# Mutating a minibinder against a Bacillota HTH cro/C1-type domain-containing protein

Target, the HTH cro/C1-type domain-containing protein: MYIGDIIKAFREEHQLSQETFAAKAGLTVSEINTLEQNFQDGSSTPVPVAIRQIKGIAQAMEQPMPVIMSQIPSNQQVVVNVVAESDQPHAK

Starting minibinder: SLDEEIVRSLAEELTEIVKEKDPSEEKIAKVLLAVAKKLPDSFDQKMVDLFREVFRENGLDESNEVVRAIFKVLELMAN

Predicted complex (target, then binder):
Amino acid sequence: MYIGDIIKAFREEHQLSQETFAAKAGLTVSEINTLEQNFQDGSSTPVPVAIRQIKGIAQAMEQPMPVIMSQIPSNQQVVVNVVAESDQPHAK
Amino acid sequence: SLDEEIVRSLAEELTEIVKEKDPSEEKIAKVLLAVAKKLPDSFDQKMVDLFREVFRENGLDESNEVVRAIFKVLELMAN
């Protein structure tokens, strides 16, 4: 099961719209919809999922982040942006 | 304990990746996923502290950007 299948199963069990789930996760509806497609258009490669998105999904499902991460299949890329704070825009 | 031995082993693996000339984000992500797969219910702040101890023993701390990024993820996983 890809992360999109995990999200969809939870939403259907709890009768949540993508909009409500996205709000609970602190993510956009577009992000949730993209993840639920499992694959990019015509691709056999699963949609990659970022650490930020996994944290939001875990929050929305009220489960520990490692529990959600443990369910992600090895062929679905998890994006960890290790080149981080020096590229971050600053408001002040 | 067995959980602490698992963490120590994965932490050593992460330190080796970080020491490479061009640390691979993909390799780092795979180790972080392995932590989650091996410790889904038991990964907590104690385990993050053990990661810090292993990193310090290997001369690594948060003056390194890659180390900072790794610990940001580990703290999210433990919280």

All structures and binding effects here were computed, and only experiments could confirm them.

## Round 1: L33E/V66F

L33E/V66F caused a large predicted loss. On binder helix 2, L33 had rested against target M69 and V78, while V66 on helix 4 only grazed target V82. The variant could not be placed reliably. Burying a charge against that hydrophobic pair was probably costly, though the phenylalanine may have contributed.

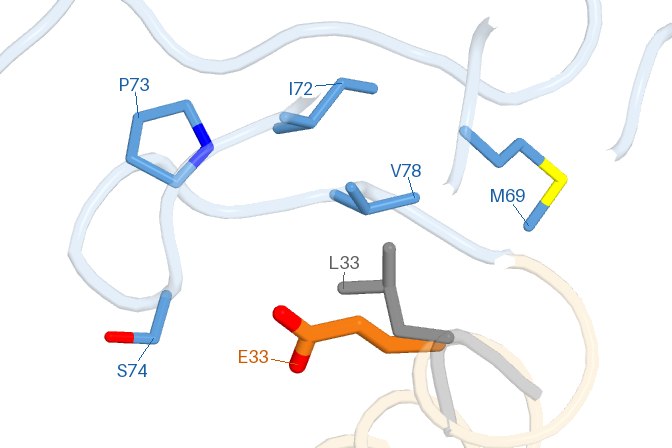
L33E overlaid on the parent's pose near target M69 and V78, with the old side chain gray, the new one orange and target residues blue. Here and below, any dashes link polar atoms that lie close in one sampled model; the discussion ignores those that don't recur across predictions.

## Round 2: L33F/A69K

With L33F/A69K, computed binding went down. F33 kept leucine's partners and also reached target I72, while K69 touched target V82 as alanine had. These contacts don't explain the decline, and either mutation could have caused it.

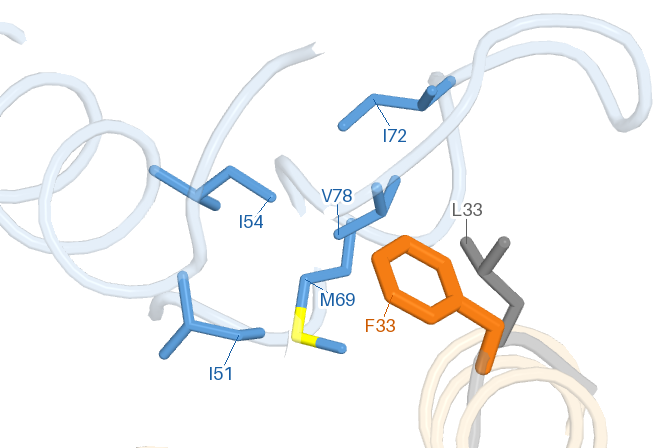
L33F beside target M69, I72 and V78.

## Round 3: E25D/E65F

E25D/E65F was much less likely to bind, by the model. Binder E25 had lain against target V80 and V82, hydrogen-bonding to the V80 backbone; E65 had only brushed V82. No dependable complex emerged. Aspartate may be too short to reach that backbone, but its effect was not isolated.

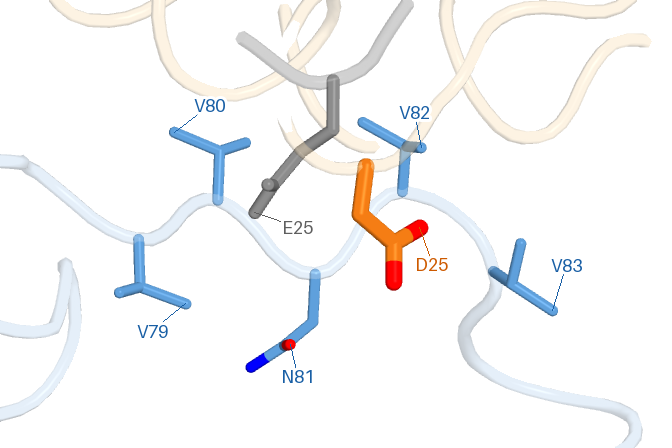
E25D on the parent's pose, near target V80, N81 and V82.

## Round 4: A29V

A29V alone lowered predicted affinity sharply. Valine pressed against target V78 and V80, which alanine had scarcely reached. However, binder E25 lost target V82, and binder K37 lost its hydrogen bonds to the target backbone. The branched side chain probably wedged helix 2 away from those partners.

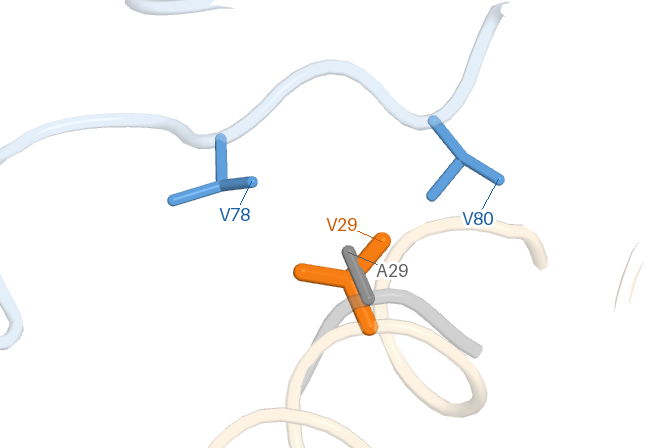
A29V next to target V78 and V80.

## Round 5: V73K

Computed binding fell steeply with V73K. The valine, on binder helix 4, had met target I51, and with lysine the model found no convincing arrangement. This hydrophobic spot likely offers nothing to compensate a buried charge.

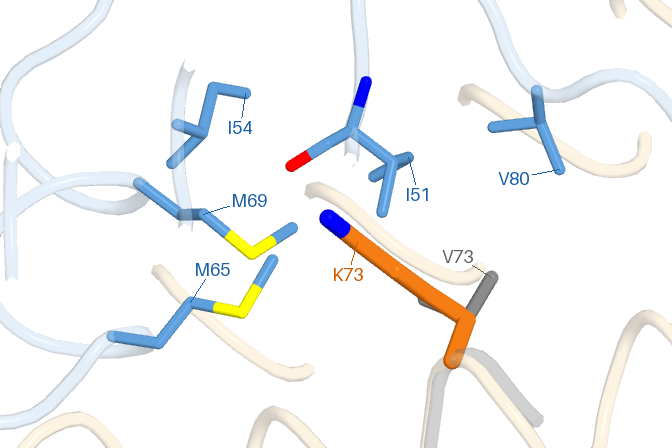
V73K on the parent's pose, near target I51, M69 and V80.

## Round 6: L32F/D41P

L32F/D41P was predicted to weaken binding greatly. F32 and the loop residue P41 made firmer contact with target V80 and V67, respectively, than their predecessors. But the binder shifted: its L33 lost target M69, and its A36 lost P66 and M69. Either the ring's bulk or proline's rigidity could have displaced helix 2.

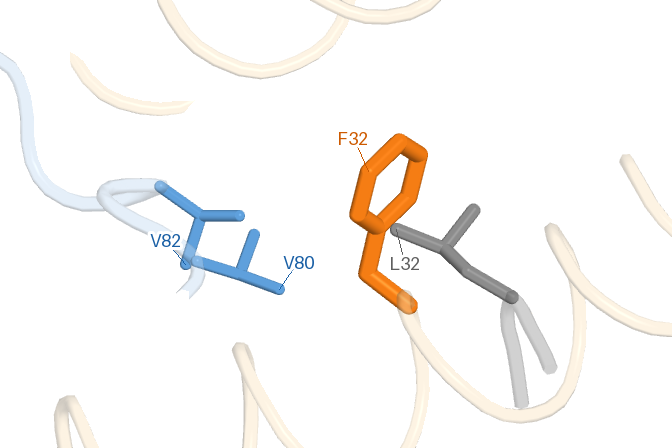
L32F near target V80 and V82.

## Round 7: K37R

K37R gave a predicted gain and became the parent. On helix 2, lysine had hydrogen-bonded to the backbone of target S70 and I72. Arginine kept the I72 bond and still lay against S70, while binder E25 gained contact with target N81. Arginine's broad guanidinium group may suit this exposed backbone, though the contacts alone don't establish why it helped.

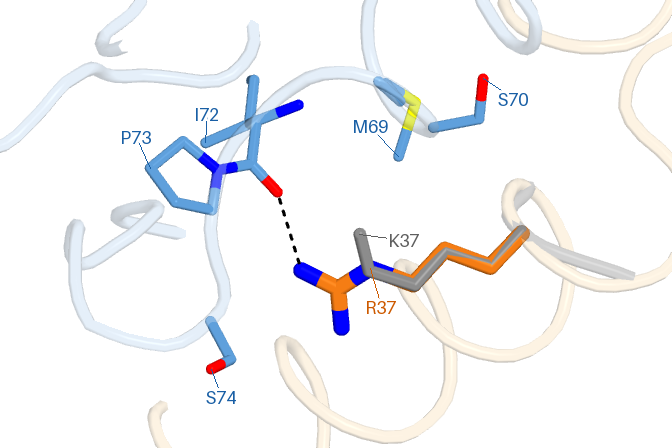
K37R beside target S70 and I72.

## Round 8: P40M

Predicted affinity was far lower after P40M. The proline, in a binder loop, had sat against target V67; the methionine variant had no trustworthy placement. Proline may both shape the loop and supply a compact contact, which a long, flexible side chain would struggle to replace.

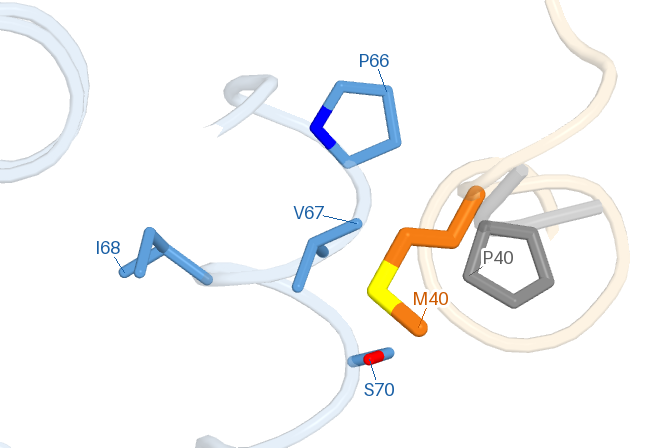
P40M on the parent's pose, near target P66, V67 and S70.

## Round 9: E25S/A29S

E25S/A29S brought a large predicted loss. In the parent, E25 touched target N81 and V82 and hydrogen-bonded to the V82 backbone, while A29 met target V80. The binder now sat differently, with neither serine holding a consistent contact. Losing glutamate's reach and making position 29 polar could both have mattered.

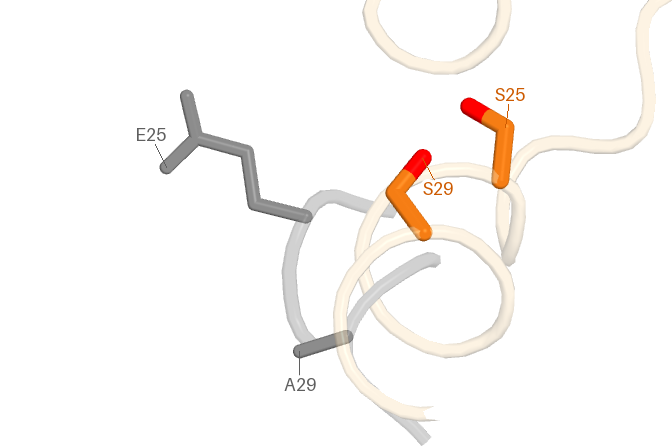
E25S/A29S with the old binder laid onto the new pose, where no target residue is close enough to draw.

## Round 10: A36W

By the model, A36W made the design far less likely to bind. Alanine on helix 2 had nestled against target P66 and M69, and tryptophan left the binding geometry unresolved. The helices probably approach too closely here to admit an indole ring.

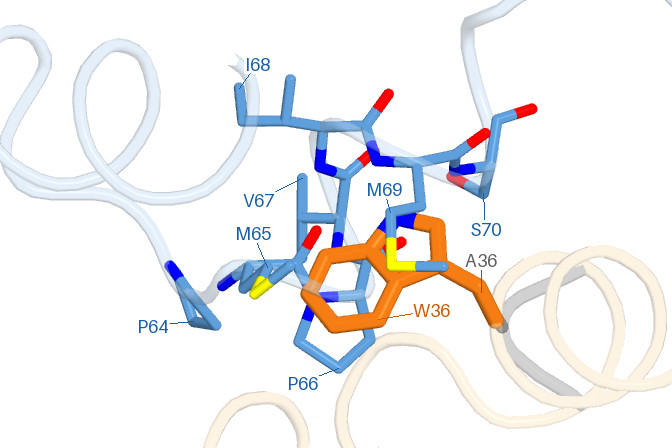
A36W on the parent's pose, near target P66 and M69.

## Round 11: E25A/M77F

For E25A/M77F, computed binding dropped a long way. Alanine removed the group that hydrogen-bonded to the target backbone, and a rigid ring replaced the pliable methionine that fitted against target P66 and M69. With no credible complex and both changes made together, their shares of the loss are unknown.

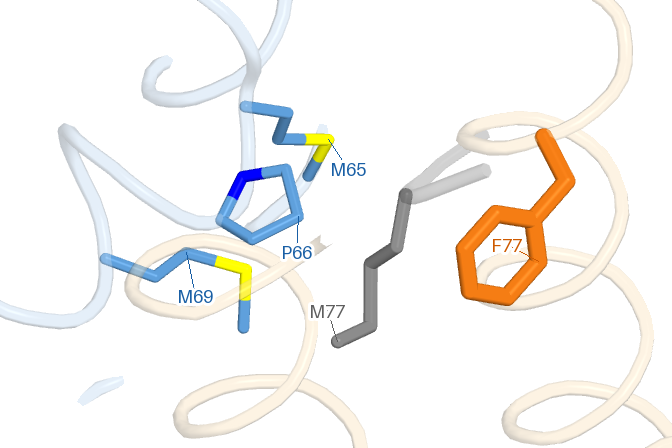
M77F on the parent's pose, near target M65, P66 and M69.

## Round 12: L32Y

L32Y was predicted to weaken binding severely. Leucine had contacted target V80, whereas the tyrosine variant could not be positioned with confidence. Together with round 6, this suggests that an aromatic ring is too bulky here.

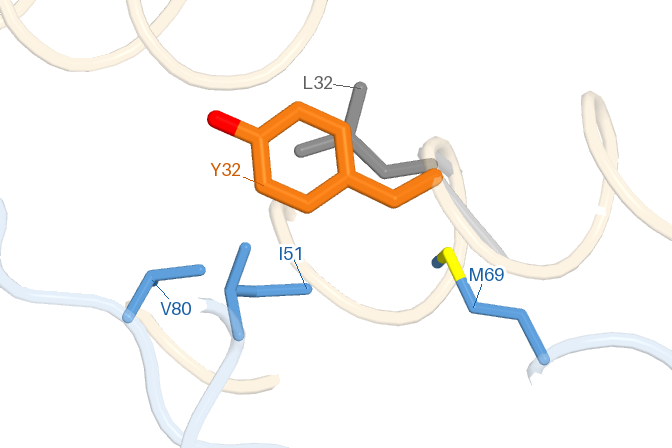
L32Y near target I51, M69 and V80.

## Round 13: L32E/L33I

L32E/L33I left predicted affinity much lower. The two leucines had covered target V80, M69 and V78, and the variant's placement was uncertain. Glutamate brought charge to a greasy surface, while isoleucine branches closer to the helix backbone than leucine; either could have spoiled the fit.

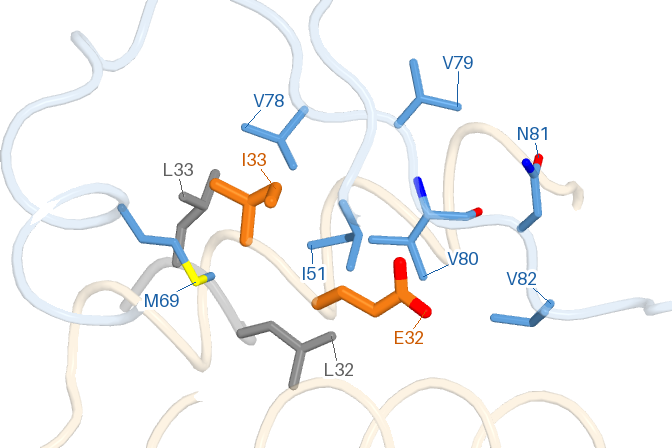
L32E/L33I on the parent's pose, near target M69, V78 and V80.

## Round 14: V73I

Computed binding went up with V73I, which joined K37R in the parent. Isoleucine kept target I51 and extended to V80, although binder L32 lost its own contact with V80. Binder E25 also reached target V83. The extra carbon plausibly filled hydrophobic space without the charge that lysine had brought.

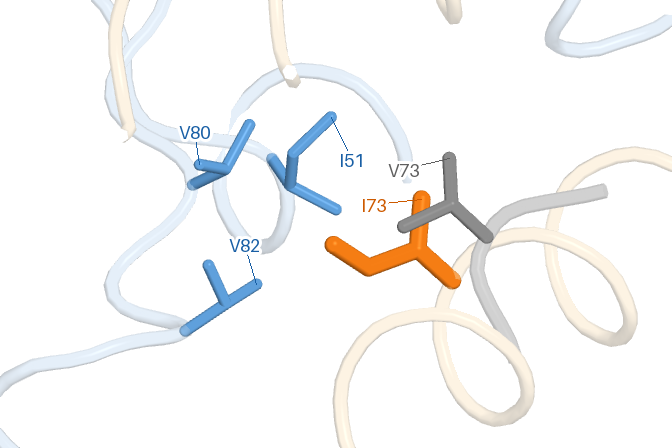
V73I beside target I51 and V80.

## Round 15: F43W/I73T

F43W/I73T produced a steep predicted loss. Loop position 43 only skimmed target P66 with either ring. T73 retained target I51 but gave up V80, and binder E25 lost target V83. The smaller, polar threonine fits the pattern at position 73 as a likely cause, but tryptophan cannot be ruled out.

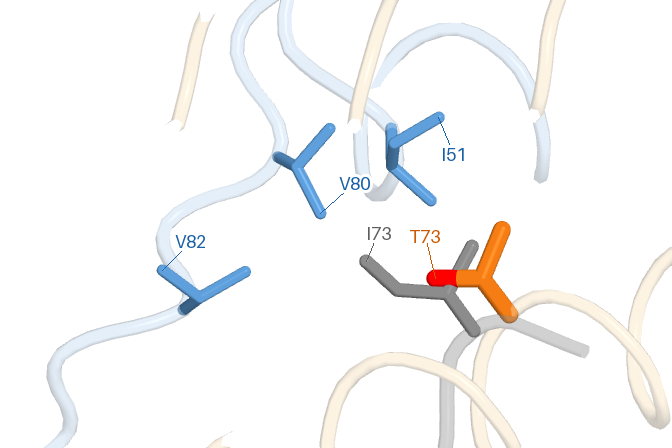
I73T near target I51 and V80.

## Round 16: D41Y/L76D

D41Y/L76D was predicted to strengthen binding and was kept. Y41 lay against target V67, which aspartate had hardly reached. On helix 4, D76 preserved leucine's contact with target K55 and added a salt bridge to it. Binder I28 also met target V80. Both substitutions suit their neighbours chemically, but neither was tested alone.

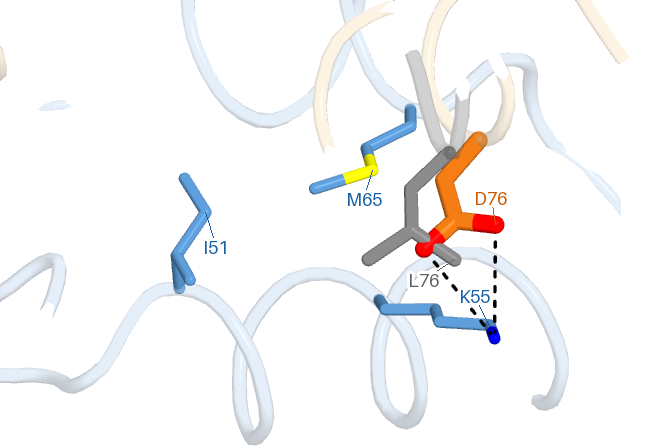
L76D near target I51, K55 and M65.

## What this target wants from a binder

The best design carried K37R/D41Y/V73I/L76D, with a confidently modelled interface and much higher predicted affinity than the start.

Final sequence: SLDEEIVRSLAEELTEIVKEKDPSEEKIAKVLLAVARKLPYSFDQKMVDLFREVFRENGLDESNEVVRAIFKILEDMAN

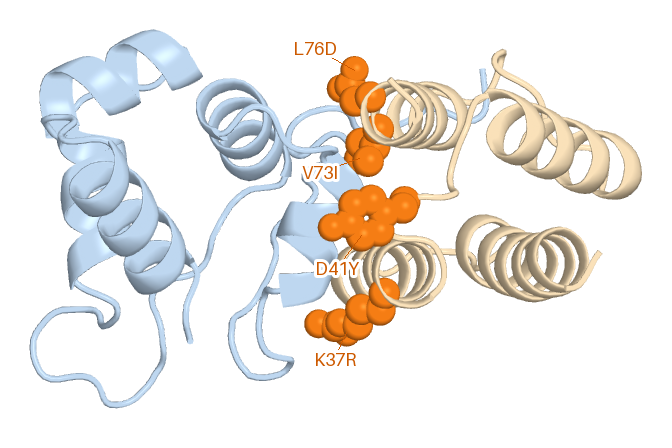
The final complex, with the target pale blue, the binder pale orange and the mutated side chains as orange spheres.

The predictions favor a close-fitting hydrophobic core across target I51, P66, M69, V78 and V80. On the binder, that means small residues at 29 and 36, leucine at 32 and isoleucine at 73. L33 and M77 also belong to this core, though they were only changed alongside other positions.

Around the core, the model favors R37 at the target backbone near I72, E25 along target V80 to V83, and P40 against target V67. Tyrosine at 41 and aspartate at 76, opposite target V67 and K55, are supported as a pair.

The predictions argue against charge in the core, extra bulk at 29, 32 or 36, and probably against shortening E25. A new local contact was a poor guide by itself, since several variants gained one while losing others along helix 2.